The target was a polymerase nucleotidyl transferase domain-containing protein from Eubacteriales.

Target sequence: MRHSWKCVTNERFKNQQYIFPTQQADVLRLVQGAKNDHNVKRIIIFGSSVTAQCNPWSDIDVYFEEEKDLLHFSFAGIEAAVDFWTNFTVDEALLAEIEEKGVCVYER

Starting minibinder sequence: SKEERKKRLVVLAREVIVEGYKKSDEAIAVNKNNPEVKKKAEILKEAVDELEKKINANEDTAKSVLNKGRAILAVLEQAIEEAKAAQ

This is the structural model for those sequences.
């Protein structure tokens, strides 16, 4: 998480400067959804979206930390393909990578 | 009116595409001796071309095209600024 970028959305979110600019609008929509869903405790973005290797058509790799295993995420209005995991679906190795290399964009 | 707002978005989207081509060419030129950044700028130029195809095919995409184009410009402008600072 060493490279930072300009923030290009009209509303700011936590650690936005570490999200590749083309992904920021879609990530903002995820954060906005979480503000209205008390089951979501954290959102961590990982994979190419938090690296200089990202391109405009990259998937968004996202980790949702949930209170209960509800599996009810709406991706309406998000343009990128979303590849998501939760604390109920992730294995230990992947979680360790997410915690080490991911960017937390929302925390309740 | 809604039709006037849509026409305005199309104009802004096409202006950002023109600026995208300009900035991608500049980023490629100023980074000619930095292959990784030059390649990224070339990829972003291809992304600008895809945005132009999208707006030409369907003007209802104007807001999406504008938002993506501004994000691409931000990356290109930063690549130009960083290259000049390193000189």
């Amino acid at each position: 998480m060493r490279h930072s970028w300009k923030c290009v959305t009209n509303e700011r979110f936590k650690n936005q400067q570490y999200i590749f600019p083309t992904q920021q609008a879609d990530v903002l929509r995820l954060v906005q959804g979480a503000k209205n869903d008390h089951n979501v405790k954290r959102i961590i973005i990982f994979g190419s979206s938090v690296t200089a290797q990202c391109n405009p058509w990259s998937d968004i790799d996202v980790y949702f930390e949930e209170e209960k295993d509800l599996l009810h995420f709406s991706f309406a209005g998000i343009e990128a393909a979303v590849d998501f995991w939760t604390n109920f679906t992730v294995d230990e190795a992947l979680l360790a990578e997410i915690e080490e290399k991911g960017v937390c964009v929302y925390e309740r | 009116s809604k039709e006037e707002r849509k026409k305005r978005l199309v104009v802004l989207a096409r202006e950002v595409i023109v600026e995208g081509y300009k900035k991608s060419d500049e980023a490629i030129a100023v980074n000619k001796n930095n292959p990784e950044v030059k390649k990224k700028a070339e990829i972003l130029k291809e992304a600008v071309d895809e945005l132009e195809k999208k707006i030409n095919a369907n003007e209802d995409t104007a807001k999406s095209v504008l938002n993506k184009g501004r994000a691409i410009l931000a990356v290109l402008e930063q690549a130009i600024e960083e290259a000049k600072a390193a000189q």

All structures and changes in binding described here were predicted by computation, and none was measured experimentally.

## Variant 1: A47L, K68D, E82Q

Once A47L, K68D and E82Q were made, the predicted interaction with the target was severely undermined. In the starting design, which remained the parent, Ala47 on helix 2 lay against target Pro56. On helix 3, Lys68 hydrogen-bonded to the backbone of target Thr22, while Glu82 had no consistent partner. The variant could not be placed reliably. Crowding by leucine or loss of the lysine's hydrogen bond might have been responsible, but the replacements could not be judged separately.

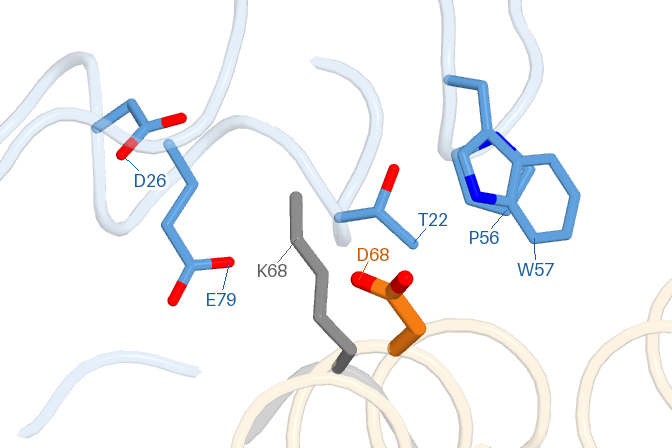
Binder replacement K68D, with the old side chain gray, the new one orange, and target Thr22, Asp26, Pro56, Trp57 and Glu79 blue. Only one of the repeated predictions is pictured each time, with dashes for its possible hydrogen bonds; the text counts only contacts that most of the models share.

## Variant 2: L44E

Computational assessment placed L44E below the parent. Leu44, on binder helix 2, had rested against Pro56 in a target loop, and with glutamate no dependable binding arrangement emerged. A carboxylate is costly to strip of water and probably made a poor neighbor for the nonpolar proline ring. Leucine was retained.

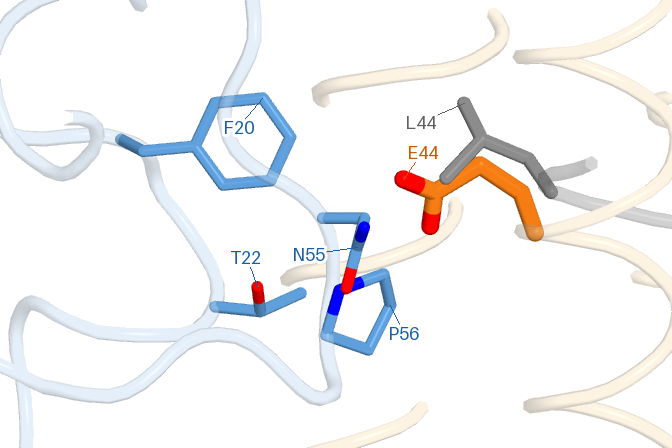
Binder replacement L44E with target Phe20, Thr22, Asn55 and Pro56.

## Variant 3: L44R

With L44R, the binder was predicted to rank alongside the parent. Arginine traded leucine's contact with target Pro56 for packing against target Phe20 and a hydrogen bond to the backbone of target Ala52. Binder Lys40 lost its backbone bonds to target Ala52 and Cys54 and simply leaned on Ala52. Binder Lys68 switched its backbone bond from target Thr22 to Pro56, and binder Lys54 met target Trp57.

Arginine's long, partly nonpolar side chain may have substituted for leucine better than glutamate could. Gains and losses apparently balanced, and the parent was kept.

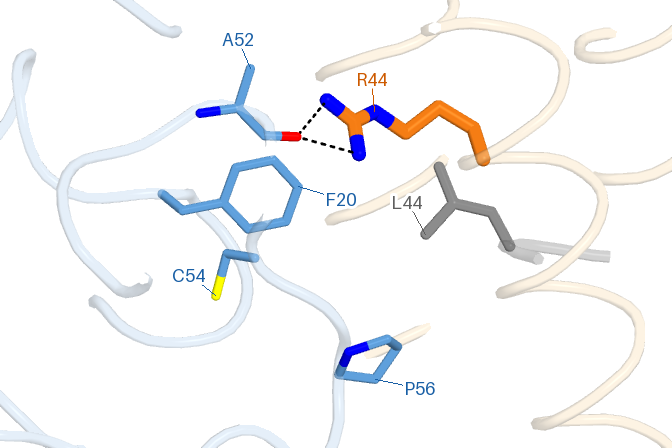
Binder replacement L44R with target Phe20, Ala52, Cys54 and Pro56.

## Variant 4: I72N

After I72N, the binder was expected to bind far more loosely. Ile72 on binder helix 3 had made nonpolar contact with target Pro56, whereas the variant had no convincing position on the target. Polar asparagine may have disrupted hydrophobic packing at the interface or within the binder. The replacement was dropped.

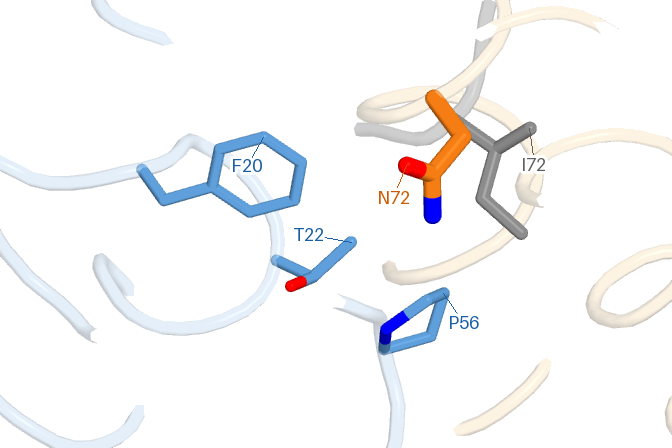
The I72N variant laid onto the parent's pose, with target Phe20, Thr22 and Pro56.

## Variant 5: K40R

Once K40R was made, the modelled interaction was strengthened. Lys40 on binder helix 2 had hydrogen-bonded to the backbone of target Ala52 and Cys54. Arginine kept only the Ala52 bond but also settled against target Trp5. Elsewhere, binder Glu36 gained a hydrogen bond to target Gln53, and binder Glu77 lost its salt bridge to target Lys6.

Arginine's flat guanidinium group suits aromatic rings, which plausibly contributed to the gain. This variant became the parent.

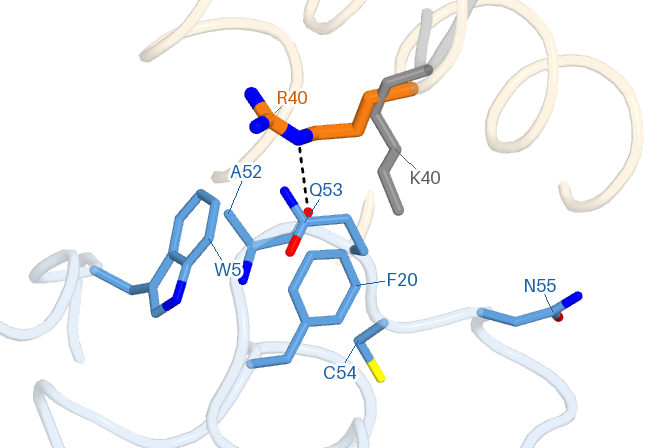
Binder replacement K40R with target Trp5, Phe20, Ala52, Gln53, Cys54 and Asn55.

## Variant 6: I72H

The prediction for I72H put it far below the parent. Binder Ile72 now only grazed target Thr22, yet histidine left the complex without a reliable geometry. Together with the asparagine result, this suggested that isoleucine's aliphatic bulk supported the binder's own packing, beyond any direct contact. Isoleucine stayed.

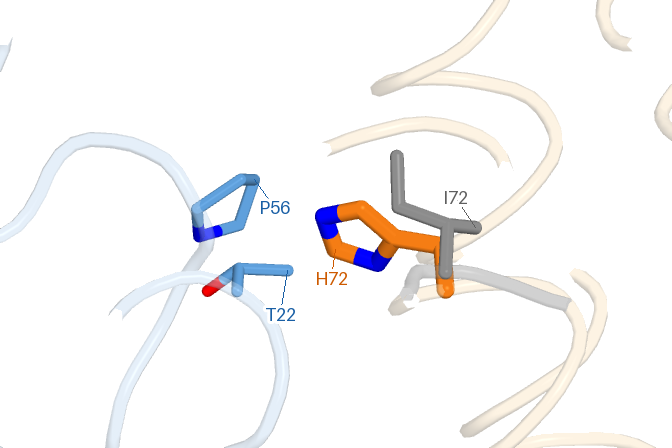
Binder replacement I72H with target Thr22 and Pro56.

## Variant 7: E82Q

With E82Q, the design ranked below the parent in predicted binding and was set aside. Glu82, near the end of binder helix 3, had brushed target His3, while glutamine made no lasting contact. The negative charge may have helped at longer range or stabilized the helix, but so faint a contact did not explain the decline.

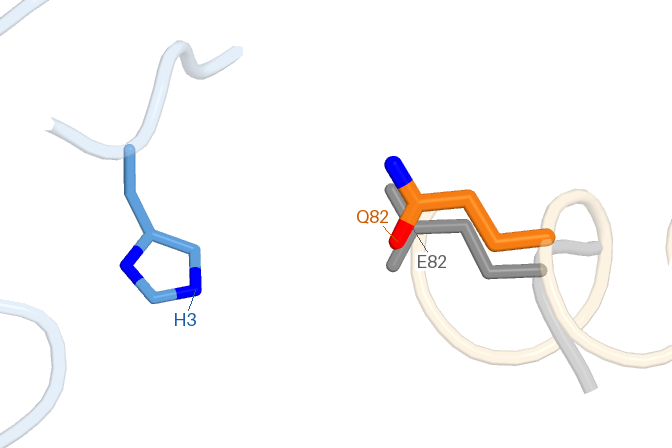
Binder replacement E82Q with target His3.

## Variant 8: E36F, I72G, A74E

After E36F, I72G and A74E, predicted binding was much weaker, and no trustworthy complex emerged. Phenylalanine could not reproduce the hydrogen bond from binder Glu36 to target Gln53. Glycine removed the side chain that skimmed target Thr22 and may have loosened helix 3. Glutamate added bulk and charge where binder Ala74 had fitted against target Lys6. Any of these could have contributed, and none was kept.

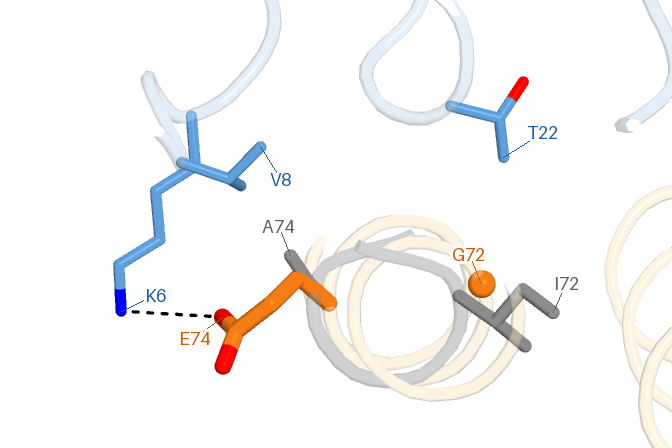
Binder replacements A74E and I72G with target Lys6, Val8 and Thr22.

## Variant 9: E3K, A29E, E46M

Once E3K, A29E and E46M were introduced, the computed interaction grew stronger. Positions 3 and 29 on binder helix 1 had no persistent target contact before or after, and position 46 on helix 2 stayed at the fringe of target Trp57. Binder Glu77 regained its salt bridge to target Lys6, while binder Arg40 lost its backbone bond to target Ala52.

The replaced residues' contacts did not account for the gain, which may have been indirect. All three replacements passed into the new parent.

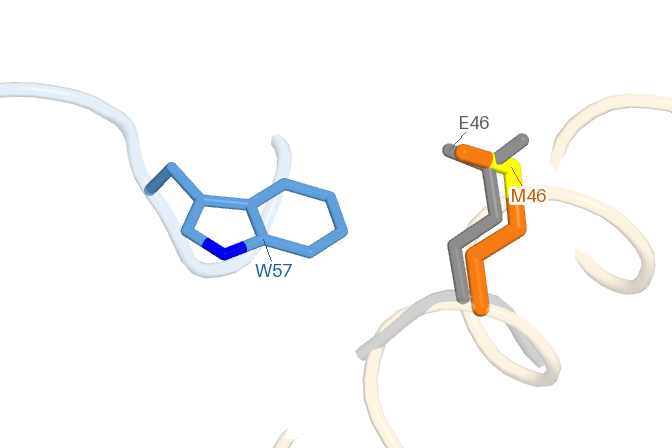
Binder replacement E46M with target Trp57.

## Variant 10: R40K, E50R, E82F

Modelling placed the combination of R40K, E50R and E82F far below the parent. Binder Arg40 had lain against target Trp5, while binder Glu50 and Glu82 had only marginal contact with target Trp57 and His3, respectively. The variant's placement was too uncertain to assign new contacts. Losing the arginine, the acidic side chains or both could have mattered, and the parent stood.

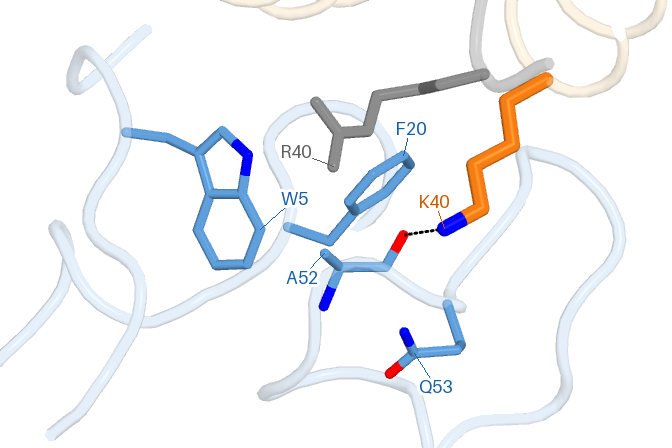
Binder replacement R40K with target Trp5, Phe20, Ala52 and Gln53.

## Variant 11: S64R

With S64R, the binder was predicted to rank below the parent. On helix 3, serine's hydrogen bond to target Glu79 became a salt bridge. Binder Lys68 also paired with that glutamate, and binder Glu50 gained packing and a hydrogen bond with target Trp57.

The added contacts did not explain the loss. Possibly the charge pairs failed to repay the cost of desolvating and ordering long side chains. Serine was retained.

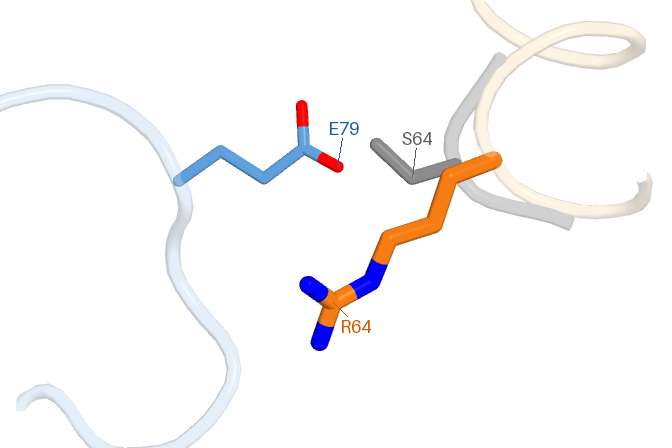
Binder replacement S64R with target Glu79.

## Variant 12: R40K

After R40K alone, the binder was expected to hold the target far more loosely. Lysine recovered the backbone hydrogen bonds to target Ala52 and Cys54 but gave up the packing on target Trp5. This supported the inference that the tryptophan contact was worth more than those bonds, and showed that R40K could have sufficed for the drop in variant 10. Arginine stayed.

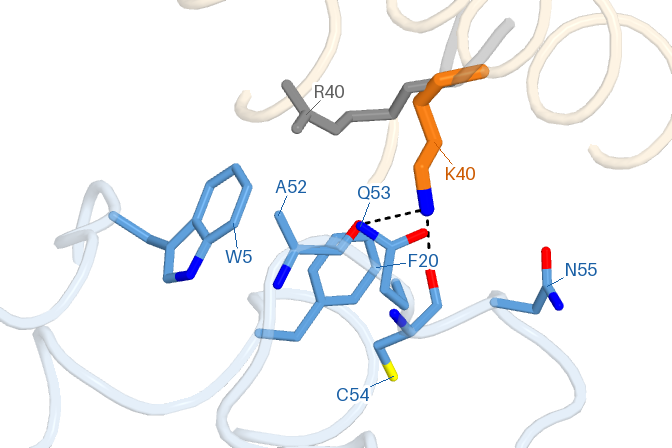
Binder replacement R40K with target Trp5, Phe20, Ala52, Gln53, Cys54 and Asn55.

## Variant 13: N67E

Once N67E was made, the predicted interaction was strengthened. Asn67 on binder helix 3 had lacked a regular partner. Glutamate reached a target helix, resting against its Ala25 and forming a salt bridge with its Arg29. It also approached the like charge of target Asp26, but the favorable contacts apparently outweighed that repulsion. The variant became the parent.

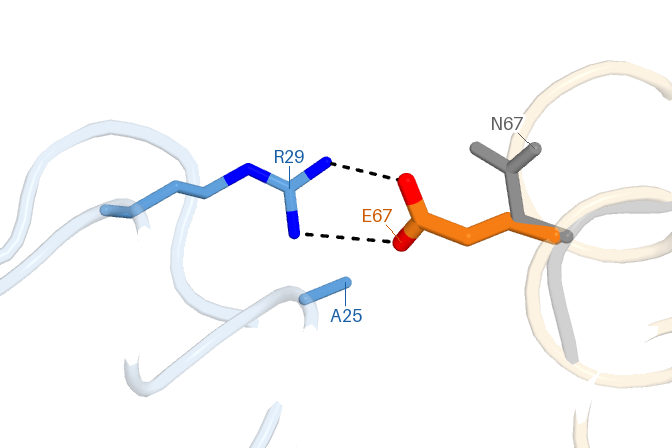
Binder replacement N67E with target Ala25 and Arg29.

## Variant 14: A71D

Computation put A71D far below the parent. Aspartate on binder helix 3 still sat against target Pro21 and Thr22, as alanine had, but binder Glu67, a turn away, lost its contacts with target Ala25, Asp26 and Arg29. A larger, charged group in this close fit probably carried a desolvation cost and disturbed its neighbor. Alanine was kept.

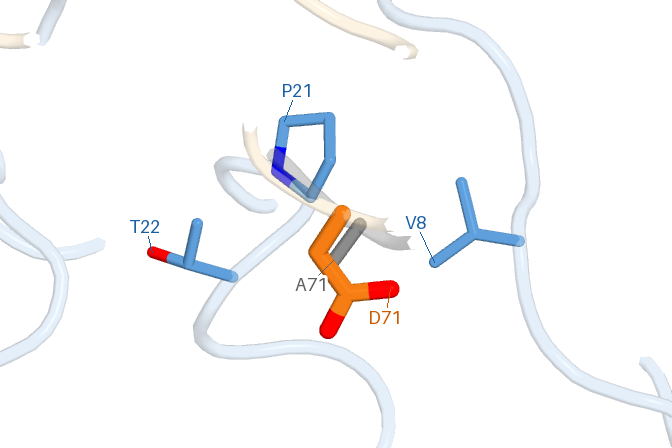
Binder replacement A71D with target Val8, Pro21 and Thr22.

## Variant 15: E50Q

With E50Q, predicted binding ranked about level with the parent's. Glu50 on binder helix 2 had only just reached target Trp57, whereas glutamine lay more fully against it. Neither the closer contact nor the lost charge made an evident net difference, and the replacement was not carried forward.

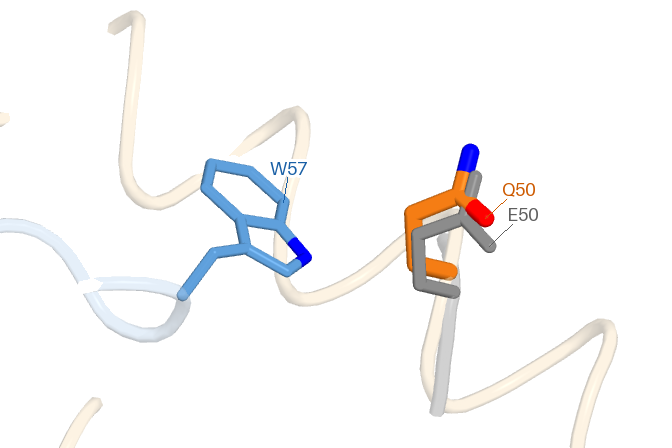
Binder replacement E50Q with target Trp57.

## Variant 16: E50A, E67Q, A74S

After E50A, E67Q and A74S, the binder was modelled as binding much more loosely. Binder Ala50 remained marginal to target Trp57. Binder Gln67 kept the contact with target Ala25 and escaped repulsion from target Asp26, but lost the salt bridge to target Arg29. Binder Ser74 merely brushed target Lys6 and Val8, where alanine had fitted against the lysine.

Target Lys6 also lost its salt bridge with binder Glu77 and its packing and backbone bond with binder Gln78, although binder Val75 gained contact with target Trp5. The losses plausibly dominated, but no single replacement could be blamed. The parent was unchanged.

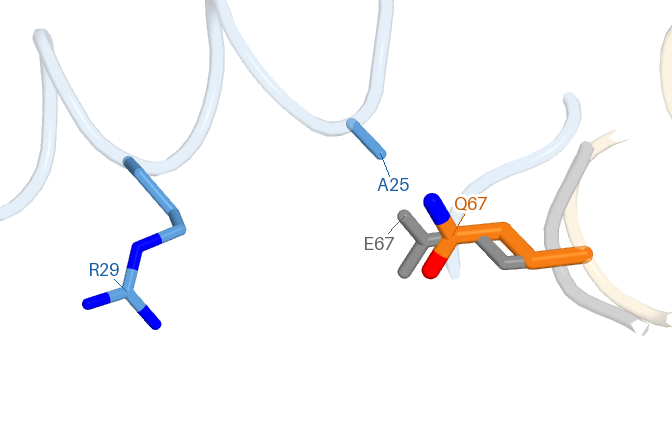
Binder replacement E67Q with target Ala25 and Arg29.

## Variant 17: A74D

Once A74D was made, the computed interaction was greatly weakened. Aspartate on binder helix 3 kept alanine's contact with target Lys6 and added target Val8, but formed no salt bridge. Binder Glu77 lost its own bridge to that lysine, and binder Gln78 lost a hydrogen bond to target His3. Binder Glu67 no longer lay close to target Asp26, which evidently did not compensate.

Despite the nearby positive charge, aspartate seemed to disrupt a network that alanine accommodated. It was discarded.

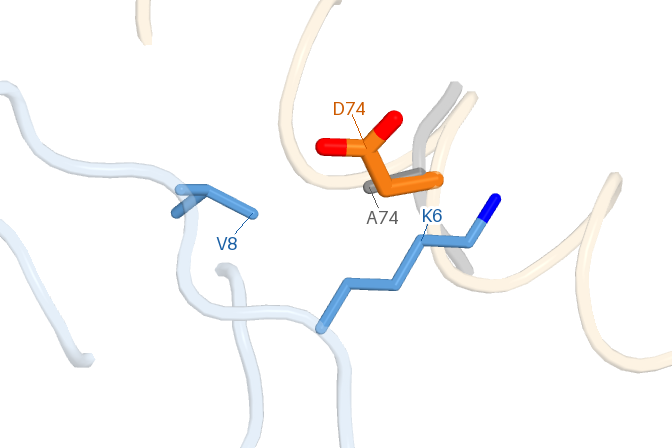
Binder replacement A74D with target Lys6 and Val8.

## Variant 18: R40M, A47Y, A71I

Modelling of R40M, A47Y and A71I placed the variant far below the parent, which was retained. Binder Met40 contacted target Phe20 instead of Trp5. Binder Tyr47 kept alanine's contacts with target Pro56 and Trp57, and binder Ile71 added target Val8 to Pro21 and Thr22.

Binder Glu36 exchanged its bond to target Gln53 for packing on target Ala52, and binder Ile43 met target Asn55. Target Glu79 gained a salt bridge from binder Lys68 but lost its bond to binder Ser64, and binder Glu67 left target Ala25. Losing the tryptophan contact and enlarging the alanines may both have hurt, though their effects were not separated.

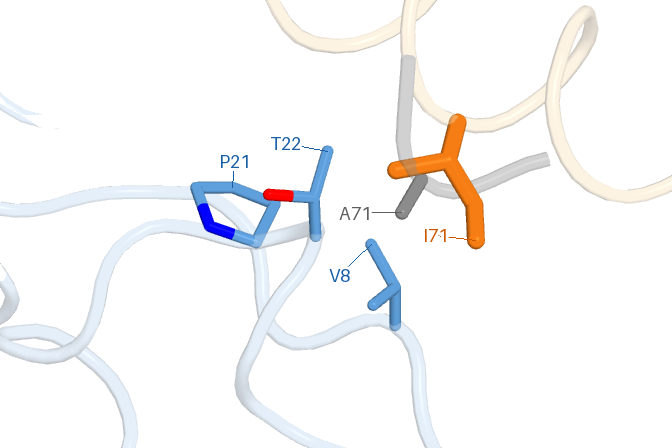
Binder replacement A71I with target Val8, Pro21 and Thr22.

## The resulting design

The best design was variant 13, carrying E3K, A29E, K40R, E46M and N67E. It was predicted to bind far better than the starting design, with a confidently modelled interface.

Final sequence: SKKERKKRLVVLAREVIVEGYKKSDEAIEVNKNNPEVKKRAEILKMAVDELEKKINANEDTAKSVLEKGRAILAVLEQAIEEAKAAQ

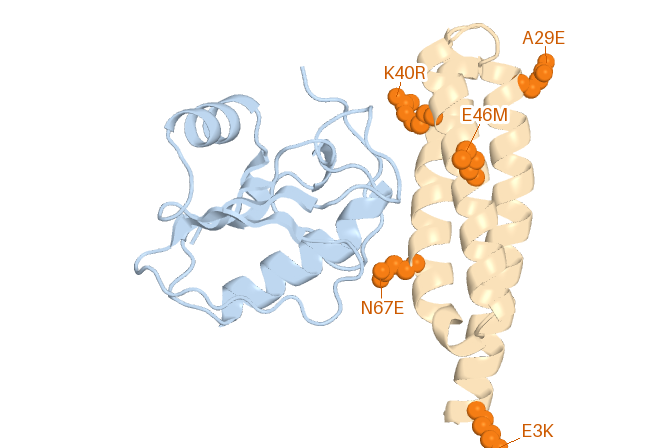
The whole final complex, with the target pale blue, the binder pale orange, and side chains that differ from the start as orange spheres.

## What the predictions favored

On binder helix 2, the predictions favored arginine at position 40, against target Trp5, over lysine. Binder Leu44 and Ala47 covered target Pro56, with the alanine also meeting target Trp57, and binder Glu36 hydrogen-bonded to target Gln53. Position 44 tolerated arginine, and position 50 tolerated glutamine.

On helix 3, they favored glutamate at 67, paired with target Arg29, and serine over arginine at 64, beside target Glu79. Small, nonpolar alanine suited position 71, against target Pro21 and Thr22, and position 74, against target Lys6. Binder Ile72 and Glu82 were preferred despite little direct contact.

Other contacts in the final model were never tested individually. Binder Lys68 bonded to the backbone of target Thr22, and binder Val75 covered target Phe20 and Pro21. Binder Glu77 and Glu81 formed salt bridges with target Lys6, while binder Gln78 engaged the target loop from His3 to Lys6.

The predictions argued against acidic side chains at binder positions 44, 71 and 74, polar replacements for Ile72, and trading Arg40's tryptophan contact for backbone hydrogen bonds. They favored keeping the close nonpolar fits intact and adding a complementary charge where a previously unengaged position could reach a partner.